Biochemist: The target is a STAS domain-containing protein from Micromonosporaceae. Its site mixes nonpolar side chains, charged groups and backbone available for hydrogen bonds. How does a small helical binder cover such a surface without stripping water from polar groups and leaving them unpaired?

The target sequence is: MTYVINTHQLPEPTMAIAIEPQGEIRSDEAADLLRGRFTMVLAATEPQRIVVDLTAVPAISDAGMNALRLGYDEAATHHADVEIVHAAPRVHQQLSRSGLGPLLN

The starting minibinder is: SEEERRKFADAILKFMNALDEAEQRGASEEELRELAEEFRRYARKNFNPPAARRGARIARFFLEFALRRRR

Modelled complex:
């Protein structure tokens, strides 16, 4: 079936949106969906903050990490901060090595 | 108002999630278009005209994005 990305508003004083992929991000299709979700959220909610919640993501491919980088770049053009939370130890290490360390919580 | 902005965002995100759920169960292009139309009607009924028009533009954007993935 289609890869699912849970997307919801956070209970914060400012407009903050959580993007929560459901399952490992291995395929190019999953990475493309994740990349596109940034565009959709930015257009629809004009958030001040995007939180990428990796609780349900046990593994991530190079394509998935590139989708996060591109999503961050797009968010920056809309003046939205991006933070990555709840990355599993292996995923956290991968993200750090790939240059996404500044986004990690 | 901030309350109105949050209510609008909540509605849009619920529509986005409804599109995802429909795609997961294999909904046709026509069913996705019907969901977008239903949201446009909901927005017109529940928000002022400027907000409803913005909602319609966003709904079209979401639909076009979803349909591109089918190519």
């Amino acid at each position: 079936m289609t890869y699912v990305i849970n997307t919801h508003q956070l209970p914060e004083p400012t407009m903050a949106i959580a993007i929560e992929p459901q399952g490992e991000i291995r395929s190019d299709e999953a990475a493309d969906l994740l990349r596109g979700r940034f565009t959709m959220v930015l257009a629809a909610t004009e958030p001040q903050r995007i939180v990428v919640d990796l609780t349900a993501v046990p593994a991530i491919s190079d394509a998935g990490m590139n989708a996060l980088r591109l999503g961050y770049d797009e968010a920056a053009t809309h003046h939205a901060d991006v933070e990555i939370v709840h990355a599993a130890p292996r995923v956290h290490q991968q993200l750090s090595r790939s240059g996404l360390g500044p986004l990690l919580n | 108002s901030e309350e109105e902005r949050r209510k609008f965002a909540d509605a849009i995100l619920k529509f986005m999630n409804a599109l995802d759920e429909a795609e997961q169960r294999g909904a046709s292009e026509e069913e996705l278009r019907e969901l977008a139309e239903e949201f446009r009607r909901y927005a017109r009924k529940n928000f002022n005209p400027p907000a409803a028009r913005r909602g319609a533009r966003i709904a079209r954007f979401f639909l076009e994005f979803a349909l591109r993935r089918r190519r």

Structural biologist: All structures and outcomes here are computed, not measured. The binder's first helix lies across the target's strands, a loop and the helix bearing R37, M40 and A44. The binder's third helix runs along that same target helix.

Biochemist: Does F61I improve the binder's affinity?

Structural biologist: No, predicted affinity is steady. F61, in helix 3, rests against target T39 and M40. Isoleucine makes no lasting contact, and binder F65 loses target G36, so that packing seems dispensable. The starting design remains the current lead.

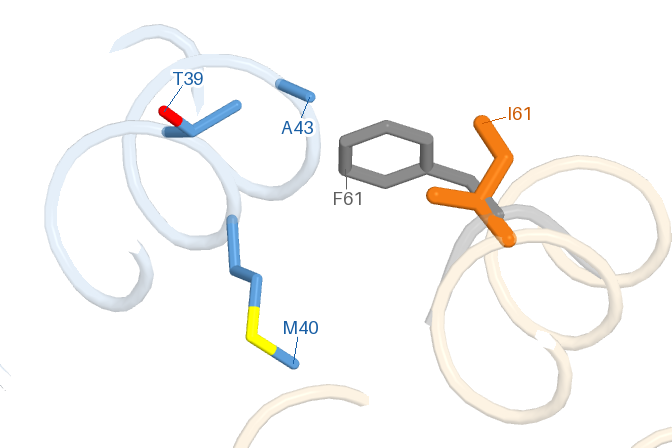
F61I, with the old side chain in gray, the new one in orange, and target T39, M40 and A43 in blue. In every panel, a dashed line is a polar contact in that particular model; a bond that most other predictions lack is treated as absent in the text.

Biochemist: Is binding lower or higher after R69L?

Structural biologist: Neither; it is predicted to be essentially the same. Either side chain at this helix 3 position lies against target L33. Binder D20 and Q24 gain hydrogen bonds to the target backbone, without evident benefit. R69 stays.

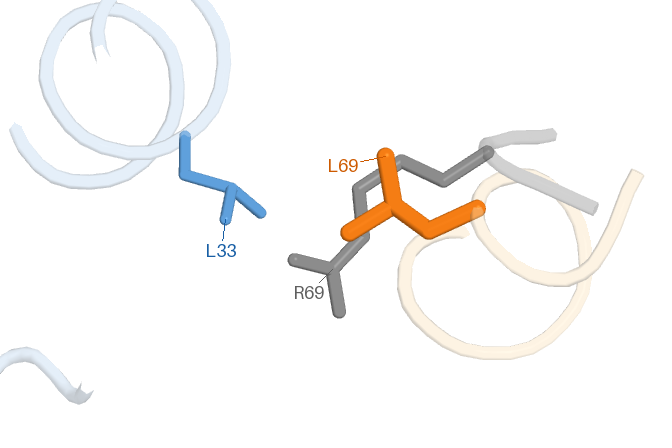
R69L beside target L33.

Biochemist: Would M16I together with F62L hurt the binder's grip?

Structural biologist: No, the pair is predicted to improve it, and this design becomes the current lead. In helix 1, I16 keeps methionine's contacts with target R37 and M40 but gives up T7. In helix 3, L62 meets target M40 as phenylalanine does. Binder D20 gains a hydrogen bond to the backbone of target I5, while binder R54 and F61 lose target A44 and M40, respectively. Compact, branched side chains may fit better around M40, but neither substitution can be credited alone.

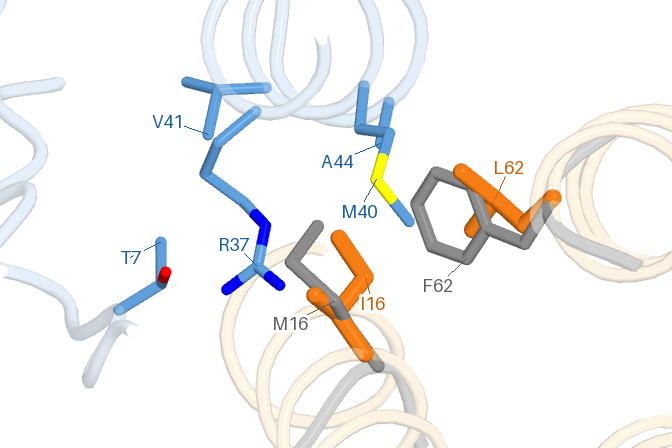
M16I and F62L with target T7, R37, M40, V41 and A44.

Biochemist: Can you tell me whether L13Y improves affinity?

Structural biologist: It does not; predicted affinity drops. L13, in helix 1, nestles among target T7, H8, Q9, I17 and T45. Tyrosine exchanges H8 for V41 and hydrogen-bonds to T45, but binder I12 shifts from target A44 to T45, and binder R54 loses its salt bridge to target E46. The larger ring may unsettle its surroundings in this design. Leucine stays.

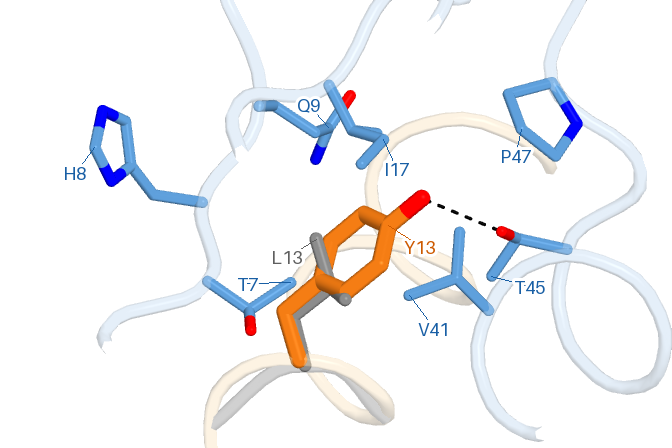
L13Y among target T7, H8, Q9, I17, V41 and T45.

Biochemist: Is binding lower or higher with L62W and R69I?

Structural biologist: Lower, by prediction, so neither is kept. W62 extends beyond target M40 to G36 and R37, while binder F65 loses M40. I69 still touches target L33. Crowding by tryptophan is plausible, though its effect cannot be separated from that of losing the arginine.

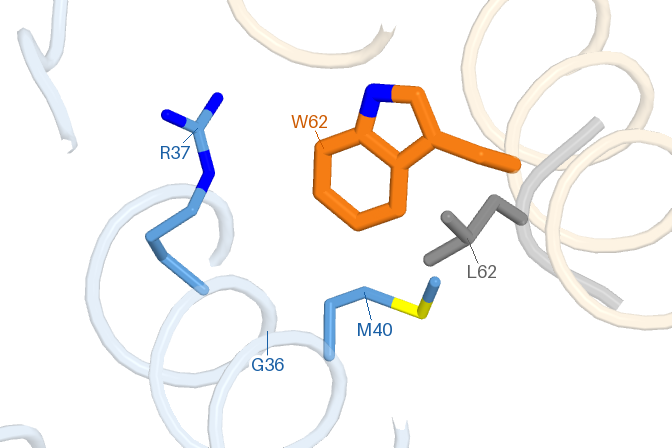
L62W with target G36, R37 and M40.

Biochemist: Would R54I weaken the grip?

Structural biologist: No, binding is expected to hold steady. R54, in helix 3, forms a salt bridge with target E46, whereas isoleucine finds no stable partner. That ion pair apparently adds little, as is common when water competes for both charges. The current lead is unchanged.

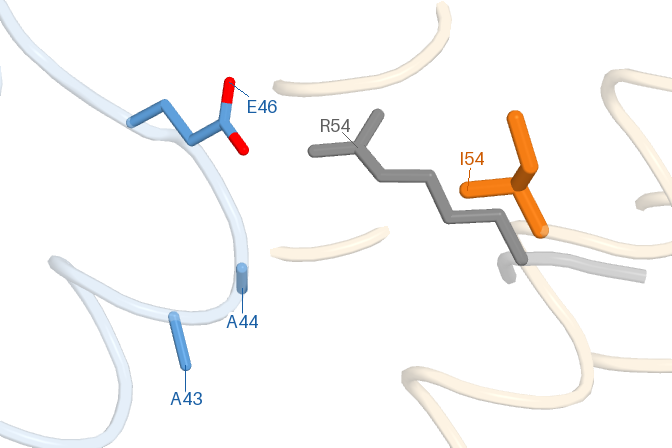
R54I near target A43, A44 and E46.

Biochemist: Does combining L13Q and N17H improve affinity?

Structural biologist: No, predicted affinity falls sharply, and both are discarded. In the current lead, L13 sits against target I17 and its neighbours, and binder N17 hydrogen-bonds to the backbone of target T7. The variant cannot be placed reliably, so its contacts are unknown. A polar amide may be costly in leucine's place, or histidine may spoil the hydrogen bond.

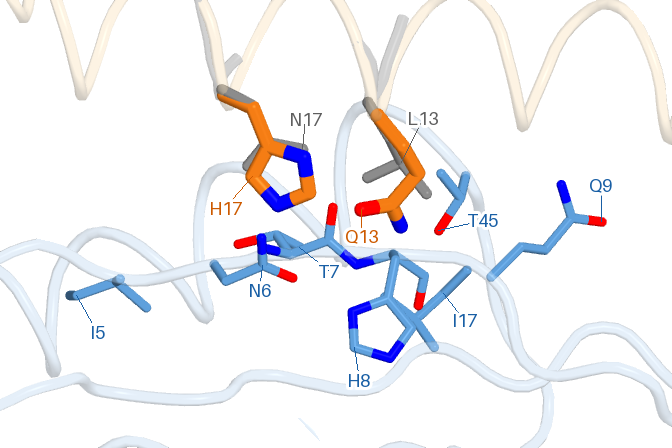
L13Q and N17H, laid onto the earlier design's pose, with target N6, T7, H8, I17 and T45.

Biochemist: Does R5E leave binding lower or higher?

Structural biologist: Neither; modelled binding is about the same. R5, early in helix 1, leans on target M15 and hydrogen-bonds to the backbone of target E46. Glutamate only grazes M15, which suggests that those contacts matter little. R5 stays.

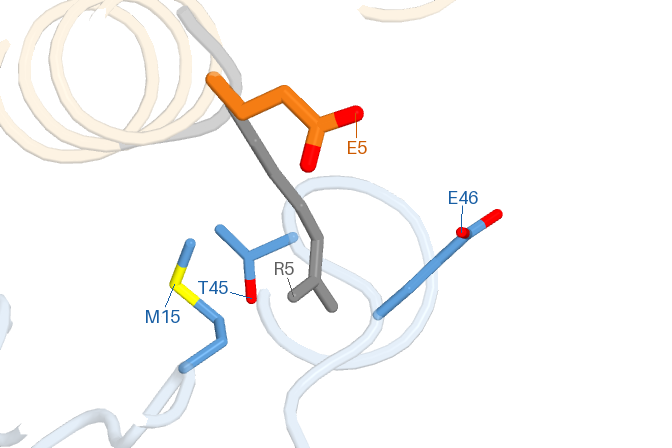
R5E with target M15, T45 and E46.

Biochemist: Would N17D hurt the binder's hold?

Structural biologist: No, it is predicted to strengthen it. Aspartate keeps the hydrogen bond from helix 1 to the backbone of target T7, adds one to the T7 side chain, and forms a salt bridge with target R37. Elsewhere, binder Q24 gains target L33, while some contacts lapse, including that of binder L13 with target Q9. A carboxylate probably suits this spot because it is similar in size to the amide and can both accept hydrogen bonds and pair with arginine. This design becomes the current lead.

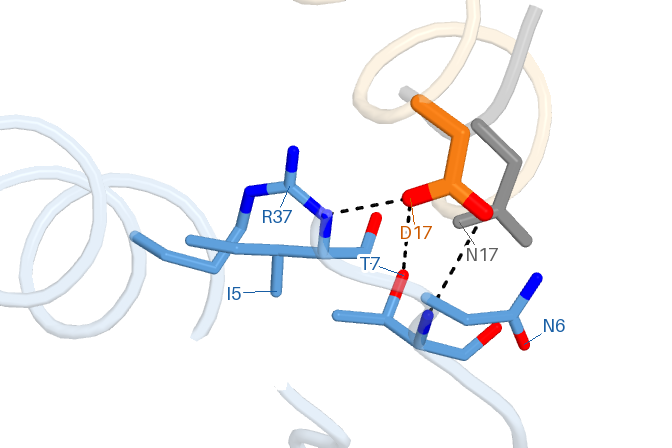
N17D with target I5, N6, T7 and R37.

Biochemist: Does R69Q improve affinity?

Structural biologist: No, computed affinity drops. Here R69 only brushes target D32, L33, G36 and M40. Glutamine hydrogen-bonds to the D32 backbone, but binder Q24 loses its contacts with target Y3 and L33. Those losses may matter, as may removing a positive charge near an acidic residue, but the earlier tolerance of leucine argues against charge alone. R69 stays.

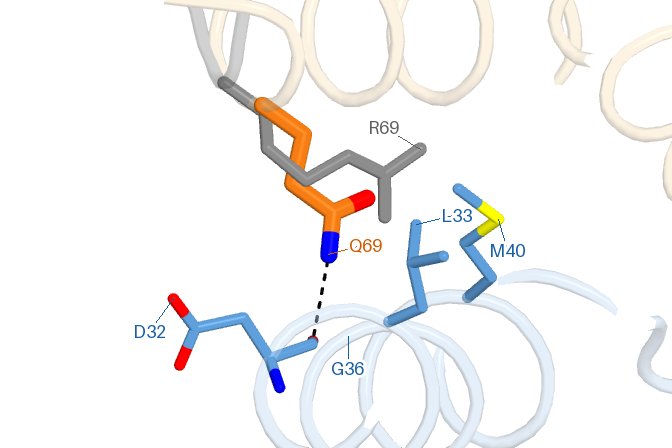
R69Q beside target D32, L33, G36 and M40.

Biochemist: With D17 now in the binder, is binding lower or higher after L13Y?

Structural biologist: Neither; this time the prediction is essentially unchanged. Tyrosine again reaches target V41, hydrogen-bonds to T45 and leaves H8. Binder I16 and D20 gain target V41 and L33, respectively, while binder A9 loses target M15. The cost of a substitution evidently depends on its background, though the contacts do not clearly explain why. Leucine is retained.

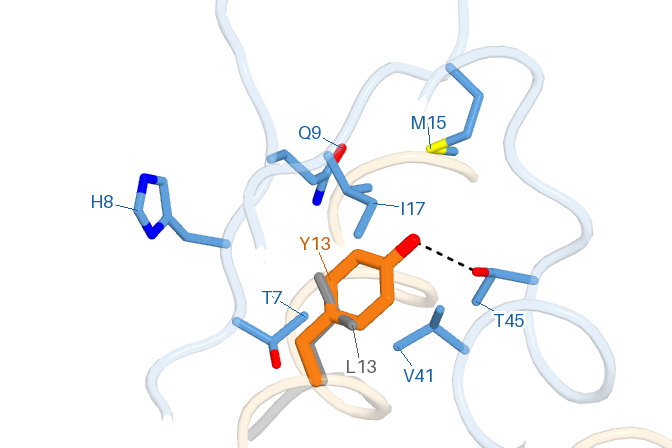
L13Y with target T7, Q9, M15, I17, V41 and T45.

Biochemist: Would L13V loosen the grip?

Structural biologist: No, modelled binding holds steady. Valine keeps target T7 and I17 but no longer reaches H8 or T45. Binder I12 picks up target T45 and binder I16 picks up target V41, so neighbours may compensate for the shorter side chain. The current lead stands.

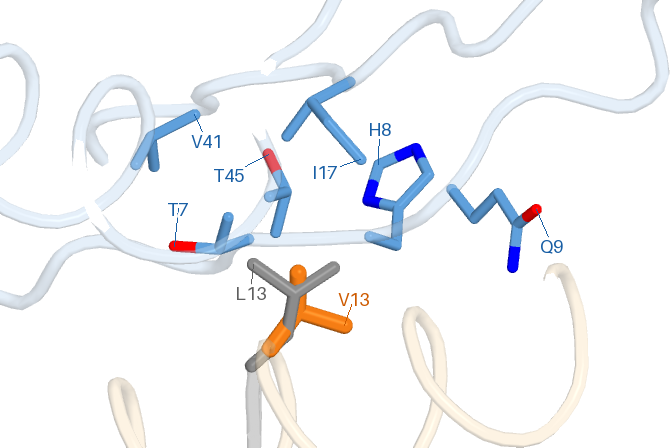
L13V among target T7, H8, I17, V41 and T45.

Biochemist: Can you tell me whether D20V improves affinity?

Structural biologist: Yes, predicted affinity improves. D20, in helix 1, forms a salt bridge with target R37. Valine instead lies against R37 and M40, and binder R69 settles onto target L33. With binder D17 already pairing with R37, a second carboxylate may be worth less than nonpolar cover for the methionine and the arginine's hydrocarbon stem. V20 joins the current lead.

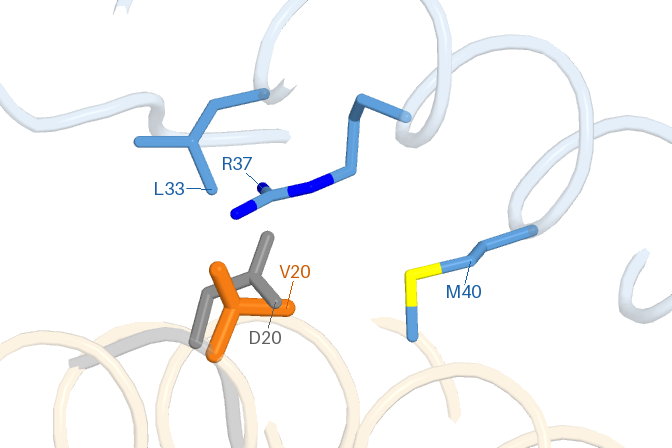
D20V with target L33, R37 and M40.

Biochemist: Is binding lower or higher after L62H?

Structural biologist: Far lower, in the prediction. Histidine still touches target M40 and even hydrogen-bonds to its backbone, while binder R54 gains a bond to the backbone of target A44. The likely trouble is that burying a polar ring in leucine's place costs more in lost hydration than those bonds repay. L62 stays.

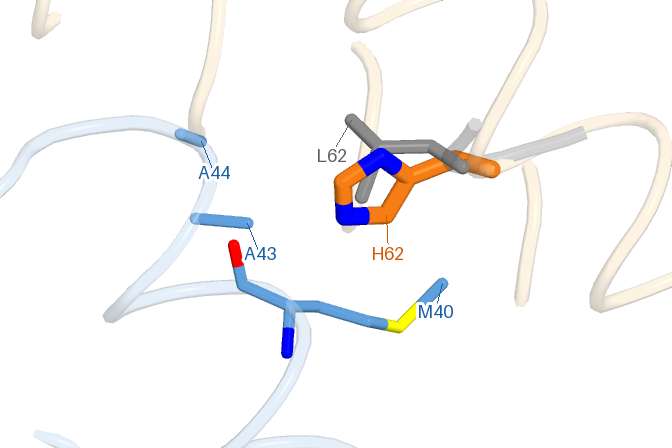
L62H against target M40, A43 and A44.

Biochemist: Would E21Q hurt the grip?

Structural biologist: No, binding is expected to stay level. Neither glutamate nor glutamine at this helix 1 position engages the target persistently, so the charge seems unimportant. E21 stays.

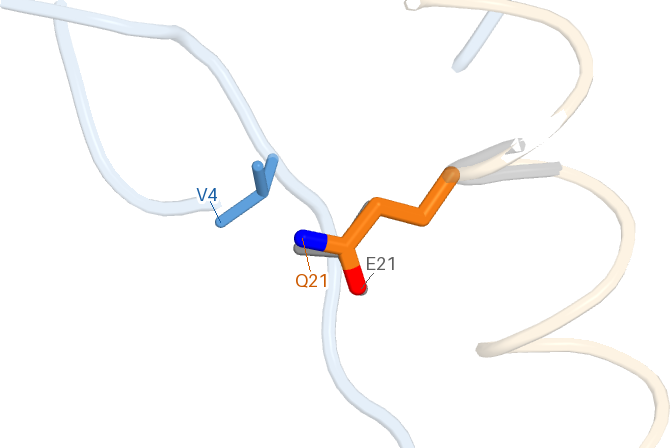
E21Q near target V4.

Biochemist: Does R54G improve affinity?

Structural biologist: No, computed affinity is steady. In the current lead, R54 already lacks a lasting target contact, and glycine makes none. Glycine can destabilize a helix, but no penalty shows here. The substitution is not carried forward.

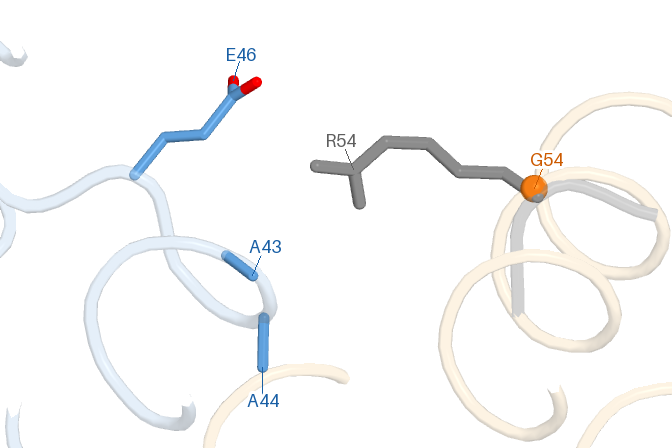
R54G near target A43, A44 and E46.

Biochemist: Is binding lower or higher with E21W and Q24K?

Structural biologist: Lower, as modelled. In helix 1, K24 preserves glutamine's hydrogen bond to the backbone of target Y3 and its contact with target L33. Both new side chains reach target M1, while binder F61 loses target T39. Touching a probably mobile chain end may offer little, but the contacts do not show which substitution is responsible. Neither is kept.

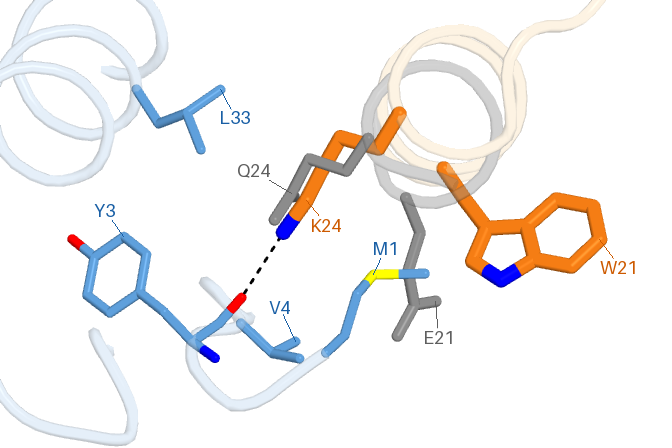
E21W and Q24K with target M1, Y3, V4 and L33.

Biochemist: Would R5E weaken the current lead's grip?

Structural biologist: No, predicted binding again holds steady. Arginine's packing against target M15 dwindles to a glancing touch with glutamate, and binder L13 regains target Q9. The charge reversal appears tolerated in both backgrounds, and R5 stays.

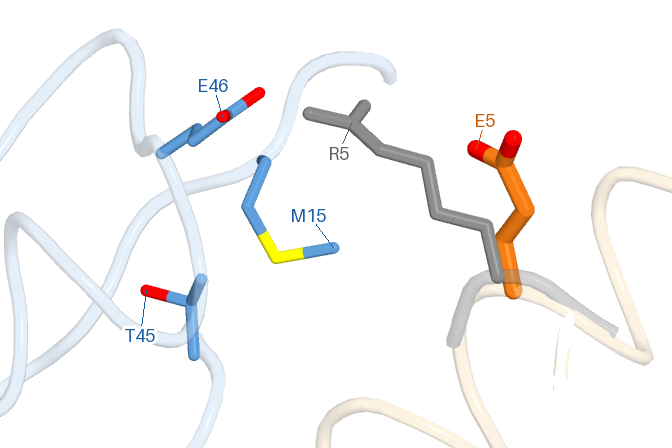
R5E beside target M15, T45 and E46.

Biochemist: Which design is best overall?

Structural biologist: The one carrying M16I, N17D, D20V and F62L. It is predicted to bind far better than the starting design, and its interface is modelled with confidence.

Its sequence is: SEEERRKFADAILKFIDALVEAEQRGASEEELRELAEEFRRYARKNFNPPAARRGARIARFLLEFALRRRR

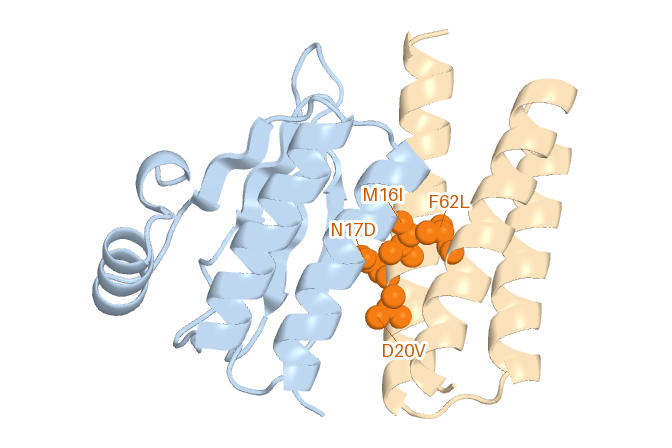
The final complex, with the target in pale blue, the binder in pale orange, and side chains that differ from the start as orange spheres.

Biochemist: So what does this target want from a binder?

Structural biologist: The predictions favor compact nonpolar side chains around target M40 and the stem of R37, supplied by binder I16, V20 and L62, with F65 alongside. Beside that patch they favor aspartate at binder position 17, where it can engage both target T7 and R37. Binder position 13 covers target T7 and I17; leucine serves well, valine is tolerated, and tyrosine depends on the background.

At the edge, the predictions support keeping binder Q24, which bonds to the backbone of target Y3, and R69, which in the final design pairs with target E29 and D32. Binder positions 5 and 54 are permissive, and E21Q and F61I make little difference.

The clearest thing to avoid is histidine at binder position 62. The predictions also strongly disfavor L13Q with N17H, and plainly disfavor R69Q, L62W with R69I, and E21W with Q24K. Several of those designs add contacts yet lose predicted affinity, so a new contact seems useful only when the side chain's size and polarity suit its surroundings.